# Fitting an antibody to the helices of an Hpt domain

A helical protein surface poses a mixed chemical problem. Its nonpolar side chains offer something to bury, while its charged groups and exposed backbone need new partners if a binder displaces their water. The target here is an Hpt domain-containing protein from Abyssibacter, possibly just one domain of it, and the binder is an antibody Fv.

Target sequence: MNQQPACDLVALQELLGDASVVQEICRLFLSSSSEARAGMEHHAQTGDDRAFAREAHKLKGICGNVQAIRLRGICEELELSSESLPSRWTRLQPALDRELTLVRGLIKSTVGN

Starting design: VH: EVQLQQSGAELVRPGALVKLSCKASGFTLTDHYTHWVKQRPEQGLELIGWINPESGKTIYDPKFQDKASITADTSSNTAYLQLSSLTSEDTAVYYCARTPSPKRGYWGQGTTLTVSS VL: DIKMTQSPSSMSASLGESVTITCKASRDFGMVISWYQQKPWKSPKTLIYYNIFLSDGVPSRFSGSGSGQDYSLTISSLESDDTATYYCLQLTRNHWTFGSGTKLELK

Backbone model:
């Protein structure tokens, strides 16, 4: 497996230079990713494809802020796939949850547990 | 309330030097970087540079390296932009802006500089 | 050297329509993008920060999206108060790079 990290907070710190801004982005990721994940679960249960895609889109966006490339790719496929919502949710949810757990773990260690 | 109050409009001749001010109120200048931005009529926004008022460190866009000097006076809670060797290309509105957090990105009201013979 | 290409440079639209303004970065380097609204004779005001987050008091009909090199601002259900120039901004500690601006006028 190639050495691509789950996210890249070192690169983010290099880009922004201000630790307080990095901390704010990290805190926003934790709250926003939790909301988006819960929204995706709810809309998958009710079959609301458009609302599901909106939550996947939101999560994709915040993955960019922390350079979570693999998680972003999963979110993009969840948002844009022509596969039915039940089918793509069943197929991709395990990978989404694994990557989200990895990214959130790294981010929590940065903002303090 | 957080505010950035800029000095008044300036009308100056070519070749002159001008110093524009940006006074912070509602926060301590050293808690945030201060950015200076130029906007010519019917033109977009251009970064001039910024200062970390705590350390005095400055960074300039290369286009302004020989034009601008950014300073801060922490005792008066004020940042400054000095522009030298003025030409008609320097006629613009100049903004100061703070951003340690983009959610609360504050801009001063702008200072109009007119360079005219 | 980072360039932000913003399009269109101007547009006209009717009340209630939806419009999209785009910014393209010259490189993909994991950008933190903000969007600003500037009304005539006023300083810019933050609409969207960190790509998708609304600034306080900004209605939800404004939304940001994008990743990599391509970013957009969407304004749905246009109101007359939306007449303004819109700018994207890429934020780094070393440089602020602005888009060229998009002037939006309502018919």
């Amino acid at each position: 497996m190639n050495q691509q990290p789950a996210c890249d907070l070192v690169a983010l710190q290099e880009l922004l230079g201000d630790a307080s801004v990095v901390q704010e982005i990290c805190r926003l990721f934790l709250s926003s990713s939790s909301e988006a994940r819960a929204g995706m679960e709810h809309h998958a249960q009710t079959g609301d494809d458009r609302a599901f895609a909106r939550e996947a889109h939101k999560l994709k966006g915040i993955c960019g802020n922390v350079q979570a490339i693999r998680l972003r790719g999963i979110c993009e496929e969840l948002e844009l796939s022509s596969e039915s919502l039940p089918s793509r949710w069943t197929r991709l949810q395990p990978a989404l949850d694994r990557e989200l757990t990895l990214v959130r773990g790294l981010i929590k260690s940065t903002v303090g547990n | 309330e957080v505010q950035l109050q800029q000095s008044g409009a300036e009308l100056v001749r070519p070749g002159a030097l001008v110093k524009l001010s940006c006074k912070a109120s509602g926060f301590t200048l050293t808690d945030h970087y201060t950015h200076w931005v130029k906007q010519r009529p019917e033109q977009g926004l251009e970064l001039i540079g910024w200062i970390n008022p705590e350390s005095g460190k400055t960074i300039y866009d290369p286009k302004f390296q020989d034009k601008a000097s950014i300073t801060a006076d922490t005792s008066s809670n004020t940042a400054y932009l000095q522009l030298s060797s003025l030409t008609s290309e320097d006629t613009a509105v100049y903004y100061c802006a703070r951003t340690p957090s983009p959610k609360r990105g504050y801009w001063g009201q702008g200072t109009t500089l007119t360079v005219s013979s | 050297d980072i360039k932000m290409t913003q399009s269109p440079s101007s547009m006209s639209a009717s009340l209630g329509e939806s419009v999209t303004i785009t910014c393209k970065a010259s490189r993909d380097f994991g950008m933190v993008i903000s969007w600003y609204q500037q009304k005539p004779w006023k300083s810019p005001k933050t609409l969207i920060y960190y790509n998708i987050f609304l600034s306080d008091g900004v209605p939800s009909r404004f939304s940001g999206s994008g990743s990599g090199q391509d970013y957009s601002l969407t304004i749905s259900s246009l109101e007359s108060d939306d007449t303004a120039t819109y700018y994207c901004l890429q934020l780094t500690r070393n440089h602020w790079t602005f888009g060229s601006g998009t002037k939006l006028e309502l018919k």

Numbering runs sequentially along each chain, without an antibody numbering scheme. All structures and outcomes are computed rather than measured, with each edit judged by how a model rates the predicted interface. Each variant is made from the running best and compared with it.

## Light-chain CDR-L2

Q: What happens on changing light-chain isoleucine 52 to phenylalanine?

A: The variant ranks worse than the start. A branched aliphatic side chain gives way to a larger, rigid ring, but neither design is placed reliably on the target, so contacts cannot explain the result.

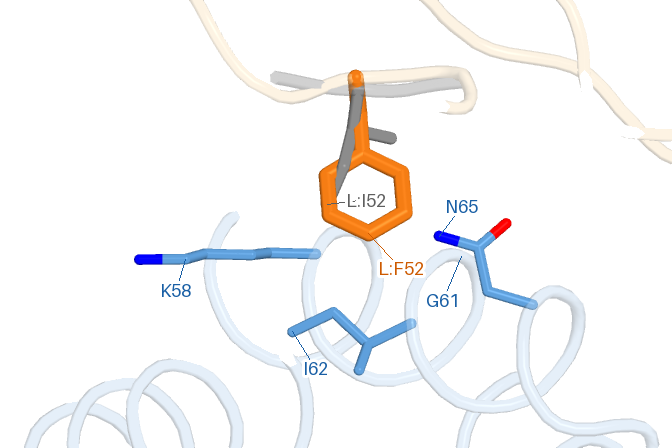
Light-chain isoleucine 52 to phenylalanine, with the old side chain gray, the new one orange, and target Lys58, Gly61, Ile62 and Asn65 blue. The close-ups each come from a single predicted structure, whose polar contacts are dashed; the text goes by what most predictions agree on, which may be fewer bonds.

Q: How does light-chain phenylalanine 53 to serine fare?

A: It also ranks worse. Replacing a ring with a small polar group removes nonpolar surface that might be useful, though the binding position remains too uncertain to tell.

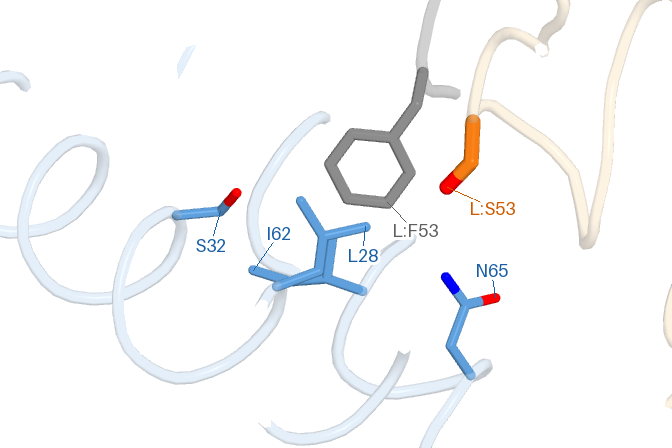
Light-chain phenylalanine 53 to serine, with target Leu28, Ser32, Ile62 and Asn65.

Q: What about light-chain tyrosine 50 to arginine?

A: Again the variant ranks worse, and the start remains the running best. The edit trades an aromatic ring for a flexible, positively charged side chain, with no dependable contacts on either side of the comparison.

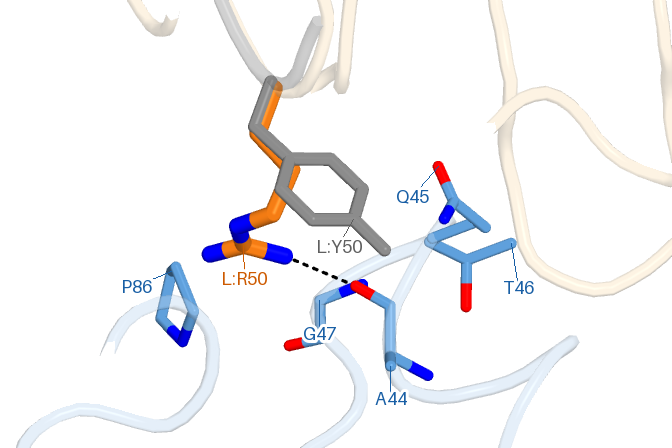
Light-chain tyrosine 50 to arginine, with the old binder laid onto the new pose beside target Ala44, Gln45, Thr46, Gly47 and Pro86.

## CDR-H1, CDR-L1 and CDR-L3

Q: What follows from heavy-chain tyrosine 33 to arginine?

A: This variant ranks better and becomes the running best. Where the tyrosine design had no reliable placement, heavy-chain Arg33 lies against target Asp18, forms a salt bridge with it, and hydrogen-bonds to the backbone of target Gly17. Both belong to a loop between helices. Arginine offers positive charge and hydrogen-bond donors together, which plausibly anchors the antibody at this acidic loop.

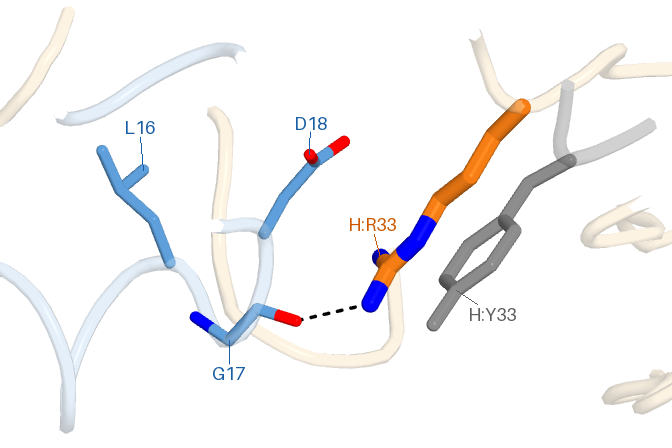
Heavy-chain tyrosine 33 to arginine, with target Leu16, Gly17 and Asp18.

Q: How does light-chain glycine 30 to lysine compare?

A: It ranks worse and is dropped. The glycine grazes target Leu15 and Gln67, whereas the lysine rests against the glutamine alone. A charged side chain may be a poor match so near a nonpolar leucine, even though it makes firmer contact next door.

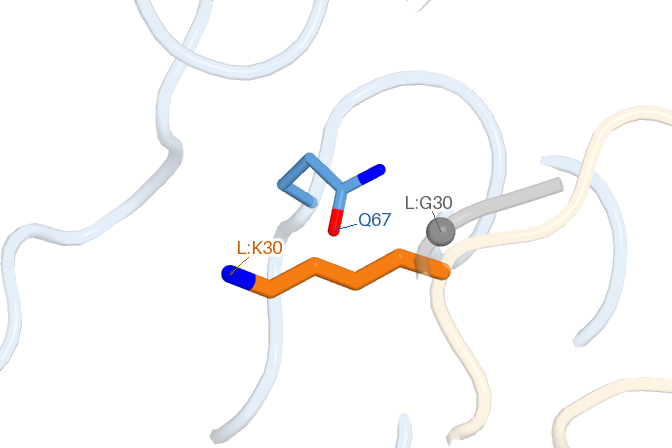
Light-chain glycine 30 to lysine, with target Gln67.

Q: What comes of combining heavy-chain aspartate 31 to leucine, light-chain phenylalanine 53 to serine and light-chain arginine 93 to tyrosine?

A: The combination ranks worse. In the running best, heavy-chain Asp31 only brushes target Ser20, but light-chain Phe53 covers target Leu28, Ser32 and Ile62. Light-chain Arg93 lies along target Glu14, Leu16 and Gly17, with a hydrogen bond to the backbone of target Glu14 and a main-chain bond to target Leu15. The variant has no trustworthy placement. Losing either well-engaged side chain could account for that, but the edits cannot be separated.

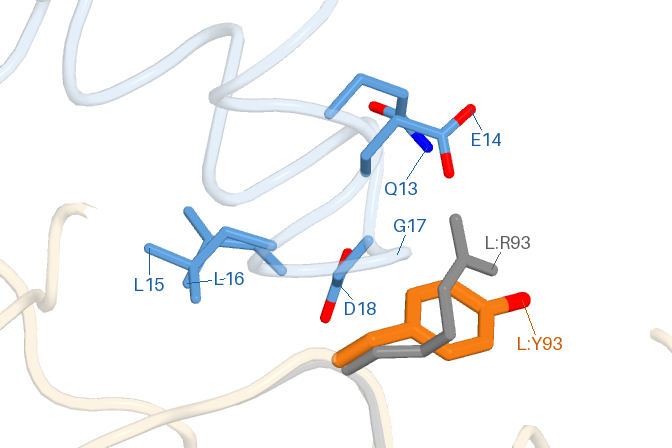
Light-chain arginine 93 to tyrosine, with the variant laid onto the earlier design's pose beside target Gln13 through Asp18.

Q: And heavy-chain aspartate 31 to asparagine, heavy-chain threonine 99 to glutamate and light-chain arginine 93 to tyrosine together?

A: This set ranks far worse, and the running best stands. Heavy-chain Thr99, in CDR-H3, sits against target Val21, so glutamate may bring an unpaired charge to a nonpolar surface. The light-chain edit again removes the arginine that reaches the target's backbone. With the variant's position unresolved, no single edit can be blamed.

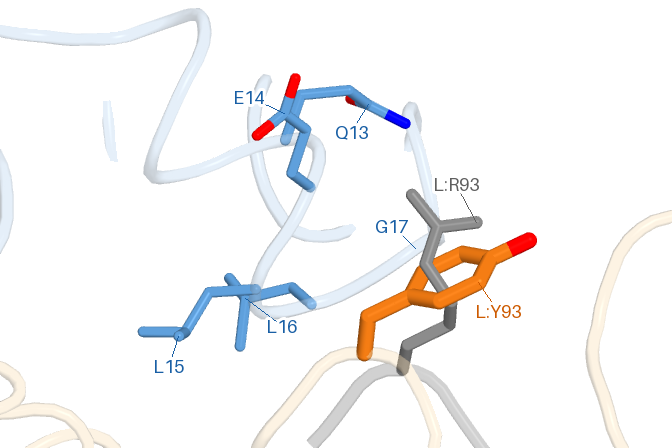
Light-chain arginine 93 to tyrosine, with target Gln13 through Gly17.

Q: What does light-chain leucine 91 to isoleucine do?

A: The ranking is about the same, so the edit is not kept. Isoleucine settles against target Leu15 and Leu16, which the leucine only skims. Elsewhere, heavy-chain Arg33 loses its packing and salt bridge with target Asp18, and heavy-chain Thr99 loses its packing on target Val21. The local gain and distant losses may cancel.

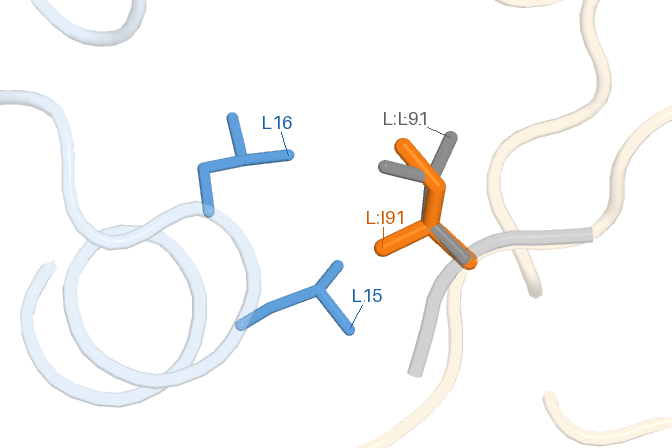
Light-chain leucine 91 to isoleucine, with the old binder laid onto the new pose beside target Leu15 and Leu16.

Q: Where does light-chain threonine 92 to tyrosine rank?

A: It ranks roughly level with the running best and is left behind. Both side chains lie against target Leu15. Light-chain Arg93 and Asn94 gain main-chain hydrogen bonds to target Leu16, and the asparagine also meets target Gly17, yet these added contacts bring no clear advantage.

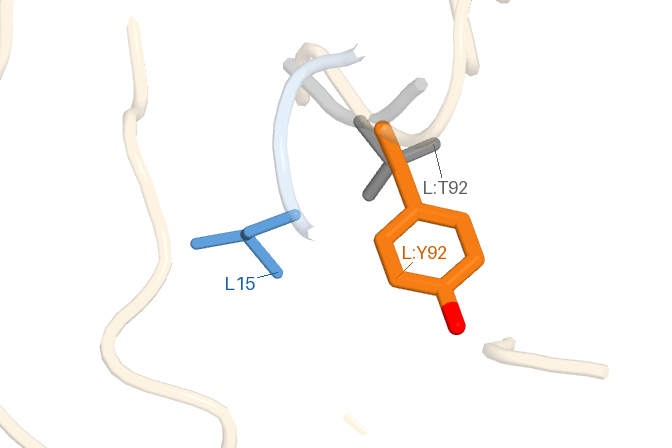
Light-chain threonine 92 to tyrosine, with target Leu15.

## The target's helical face and its borders

Q: What is the effect of heavy-chain arginine 33 to histidine, light-chain tyrosine 49 to isoleucine and light-chain phenylalanine 53 to histidine?

A: Together they rank worse, and none is kept. Histidine is shorter than arginine and mostly neutral, so it is unlikely to preserve the salt bridge to target Asp18. The light-chain edits alter both framework Tyr49 and CDR-L2 Phe53, whose rings lean on target Leu28. Any of these changes could matter, and the new complex is too uncertain to say which.

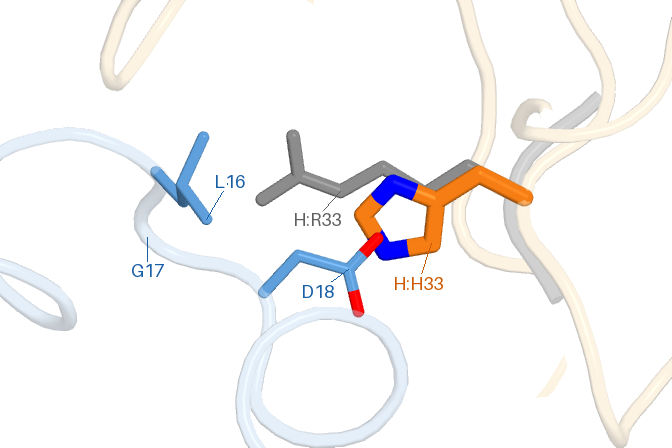
Heavy-chain arginine 33 to histidine, with the variant laid onto the earlier design's pose beside target Leu16, Gly17 and Asp18.

Q: How does the design respond to light-chain isoleucine 52 to glutamate?

A: It ranks far worse. The isoleucine fits against target Lys58, Gly61 and Ile62, while the glutamate variant has no dependable placement. Pairing with the lysine might look attractive, but the glycine and isoleucine offer a carboxylate little in return for shedding water. Taken with the earlier phenylalanine result, this suggests a preference for a nonpolar side chain of modest size.

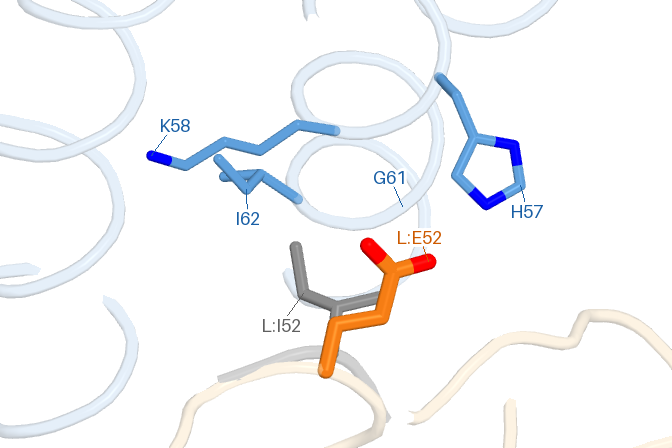
Light-chain isoleucine 52 to glutamate, with target His57, Lys58, Gly61 and Ile62.

Q: What happens with light-chain valine 32 to isoleucine?

A: The variant ranks better and takes over as the running best. Valine at this CDR-L1 position contacts target Leu16. Isoleucine keeps that contact and also reaches target Leu12, Ile25 and Asn65. Its extra carbon probably fills a largely nonpolar space where the helices meet.

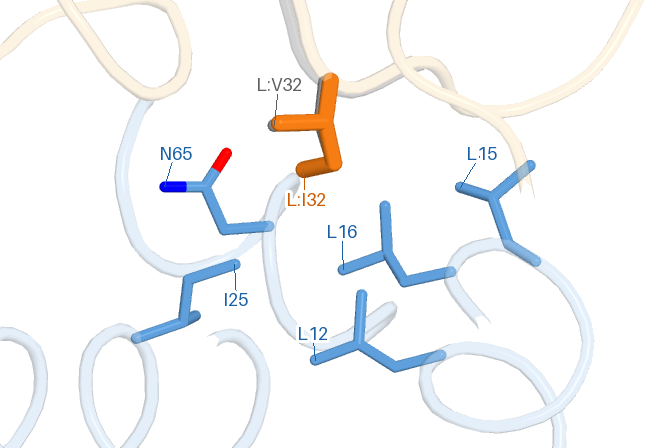
Light-chain valine 32 to isoleucine, with target Leu12, Leu15, Leu16, Ile25 and Asn65.

Q: How does heavy-chain arginine 104 to tyrosine fare?

A: The ranking hardly moves, and arginine stays. Neither side chain at this CDR-H3 position keeps a steady hold on the target, which may be why so large a chemical change matters so little.

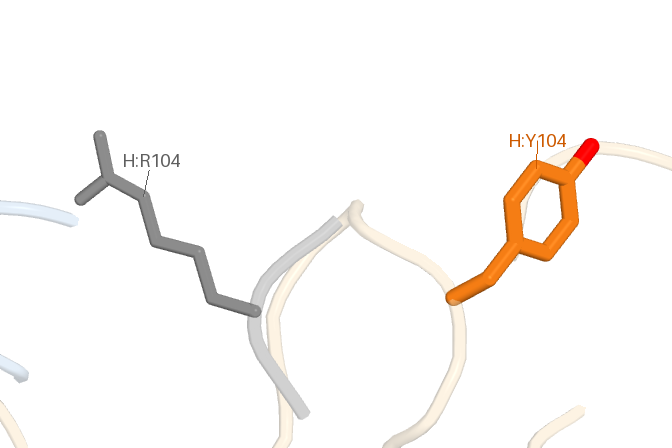
Heavy-chain arginine 104 to tyrosine, with the old binder laid onto the new pose and no target residue close enough to draw.

Q: What about light-chain phenylalanine 53 to isoleucine?

A: This one ranks far worse. The ring spans target Leu28, Ser32 and Ile62, and with isoleucine the antibody is no longer placed reliably. Since both serine and isoleucine fall short here, the likely requirement is a broad, flat side chain, with nonpolar character alone being insufficient.

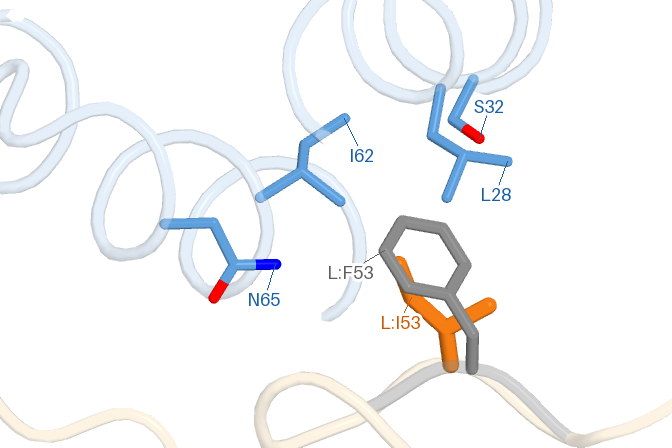
Light-chain phenylalanine 53 to isoleucine, with target Leu28, Ser32, Ile62 and Asn65.

Q: What results from heavy-chain arginine 104 to tyrosine, light-chain glycine 30 to leucine and light-chain phenylalanine 53 to tyrosine?

A: The combination ranks better, and all three edits enter the running best. Light-chain Leu30 nestles against target Ala11, Leu12, Leu15 and Gln67, where glycine only grazed target Leu15. Light-chain Tyr53 preserves the ring contacts with target Leu28, Ser32 and Ile62, and heavy-chain Tyr104 just reaches target Glu24. In addition, heavy-chain His32 gains a hydrogen bond to target Ser20, and light-chain Ile32 meets target Leu15.

The leucine's added nonpolar contact is a plausible contributor, especially as the heavy-chain edit made little difference alone. Neither light-chain edit is tested by itself, however, so the credit belongs to the set.

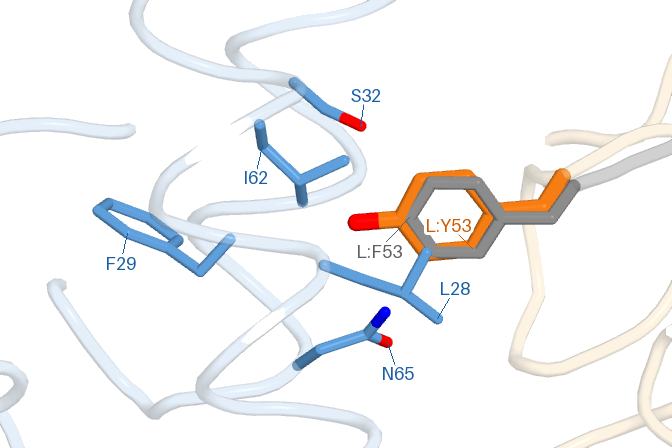
Light-chain phenylalanine 53 to tyrosine, with target Leu28, Phe29, Ser32, Ile62 and Asn65.

## CDR-H3 and the light-chain loops

Q: What does heavy-chain serine 101 to aspartate do?

A: It ranks about the same and is not carried forward. The serine hydrogen-bonds to target Glu24, whereas the aspartate makes only glancing contact, as might be expected of like charges. The bond between heavy-chain His32 and target Ser20 also disappears. Neither hydrogen bond seems essential to the ranking.

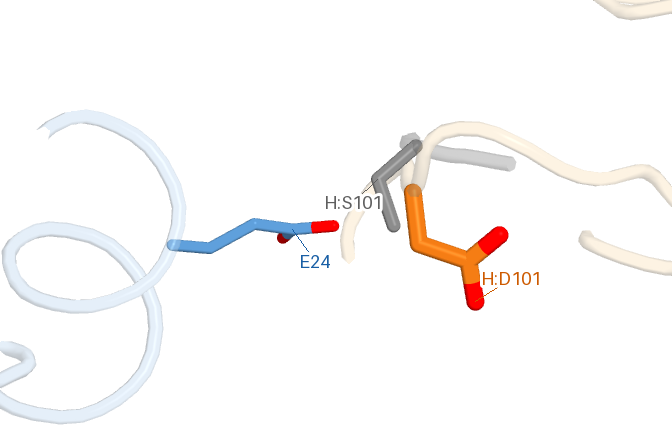
Heavy-chain serine 101 to aspartate, with target Glu24.

Q: How does light-chain isoleucine 33 to leucine compare?

A: Leucine ranks better, giving a new running best. Neither residue makes steady contact with the target. Meanwhile, heavy-chain His32 loses its bond to target Ser20, and light-chain Leu30 loses its packing against target Ala11 and Leu12. The contacts do not explain the gain, although a change in how CDR-L1 is supported from within is possible.

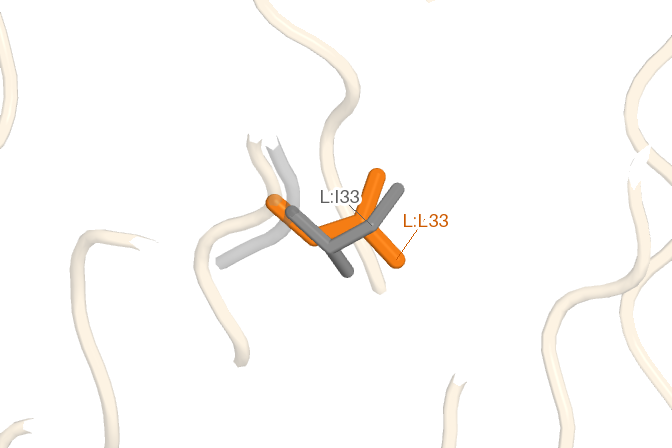
Light-chain isoleucine 33 to leucine, with no target residue close enough to draw.

Q: What follows from light-chain isoleucine 52 to valine?

A: The ranking is essentially unchanged, and isoleucine stays. Both side chains rest on target Gly61 and Ile62. Valine is smaller but still branched and nonpolar, which apparently suffices where phenylalanine and glutamate do not.

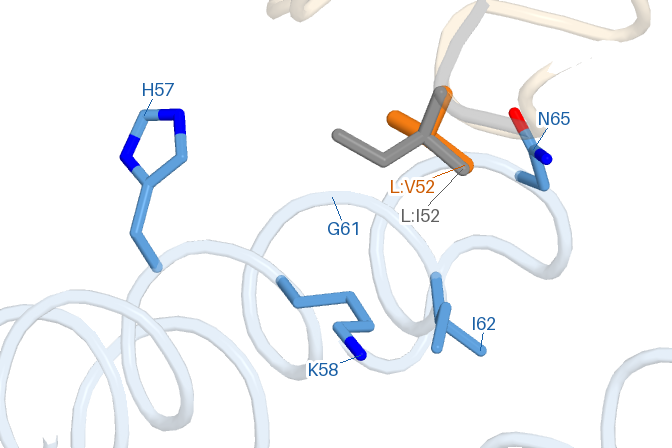
Light-chain isoleucine 52 to valine, with target His57, Lys58, Gly61, Ile62 and Asn65.

## The whole interface

The overall best is the variant that introduces light-chain isoleucine 33 to leucine. It also carries heavy-chain tyrosine 33 to arginine and arginine 104 to tyrosine, along with light-chain glycine 30 to leucine, valine 32 to isoleucine and phenylalanine 53 to tyrosine. It ranks far better than the start and has a confidently predicted interface, though whether it really binds is unknown.

Final design: VH: EVQLQQSGAELVRPGALVKLSCKASGFTLTDHRTHWVKQRPEQGLELIGWINPESGKTIYDPKFQDKASITADTSSNTAYLQLSSLTSEDTAVYYCARTPSPKYGYWGQGTTLTVSS VL: DIKMTQSPSSMSASLGESVTITCKASRDFLMILSWYQQKPWKSPKTLIYYNIYLSDGVPSRFSGSGSGQDYSLTISSLESDDTATYYCLQLTRNHWTFGSGTKLELK

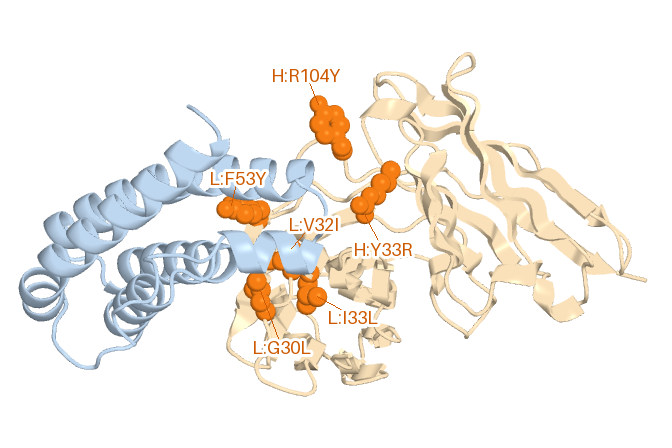
The whole final complex, with the target pale blue, the binder pale orange and the side chains that differ from the start as orange spheres.

Around the target's loop, the predictions favor long, positively charged hydrogen-bond donors. Heavy-chain Arg33 pairs with target Asp18 and the backbone of Gly17. Light-chain Arg93 bonds to the backbone of target Glu14 and Leu15, though its importance is less certain because it is only replaced alongside other edits.

On the helices, they favor nonpolar side chains matched in shape. That means isoleucine at light-chain 32 against target Leu12, Leu15 and Leu16, isoleucine or valine at light-chain 52 over target Gly61 and Ile62, and phenylalanine or tyrosine at light-chain 53 across target Leu28, Ser32 and Ile62. Light-chain Tyr50 covers target Val21, Ile25 and Leu28 and hydrogen-bonds to target Glu24, while light-chain Asn51 bonds to target Asn65. Light-chain Phe29 and Leu30 add contact with target Leu15, and leucine is preferred at light-chain 33 despite having no steady target contact.

The predictions argue against lysine at light-chain 30, arginine at light-chain 50, a bulky ring or negative charge at light-chain 52, and any loss of the ring at light-chain 53.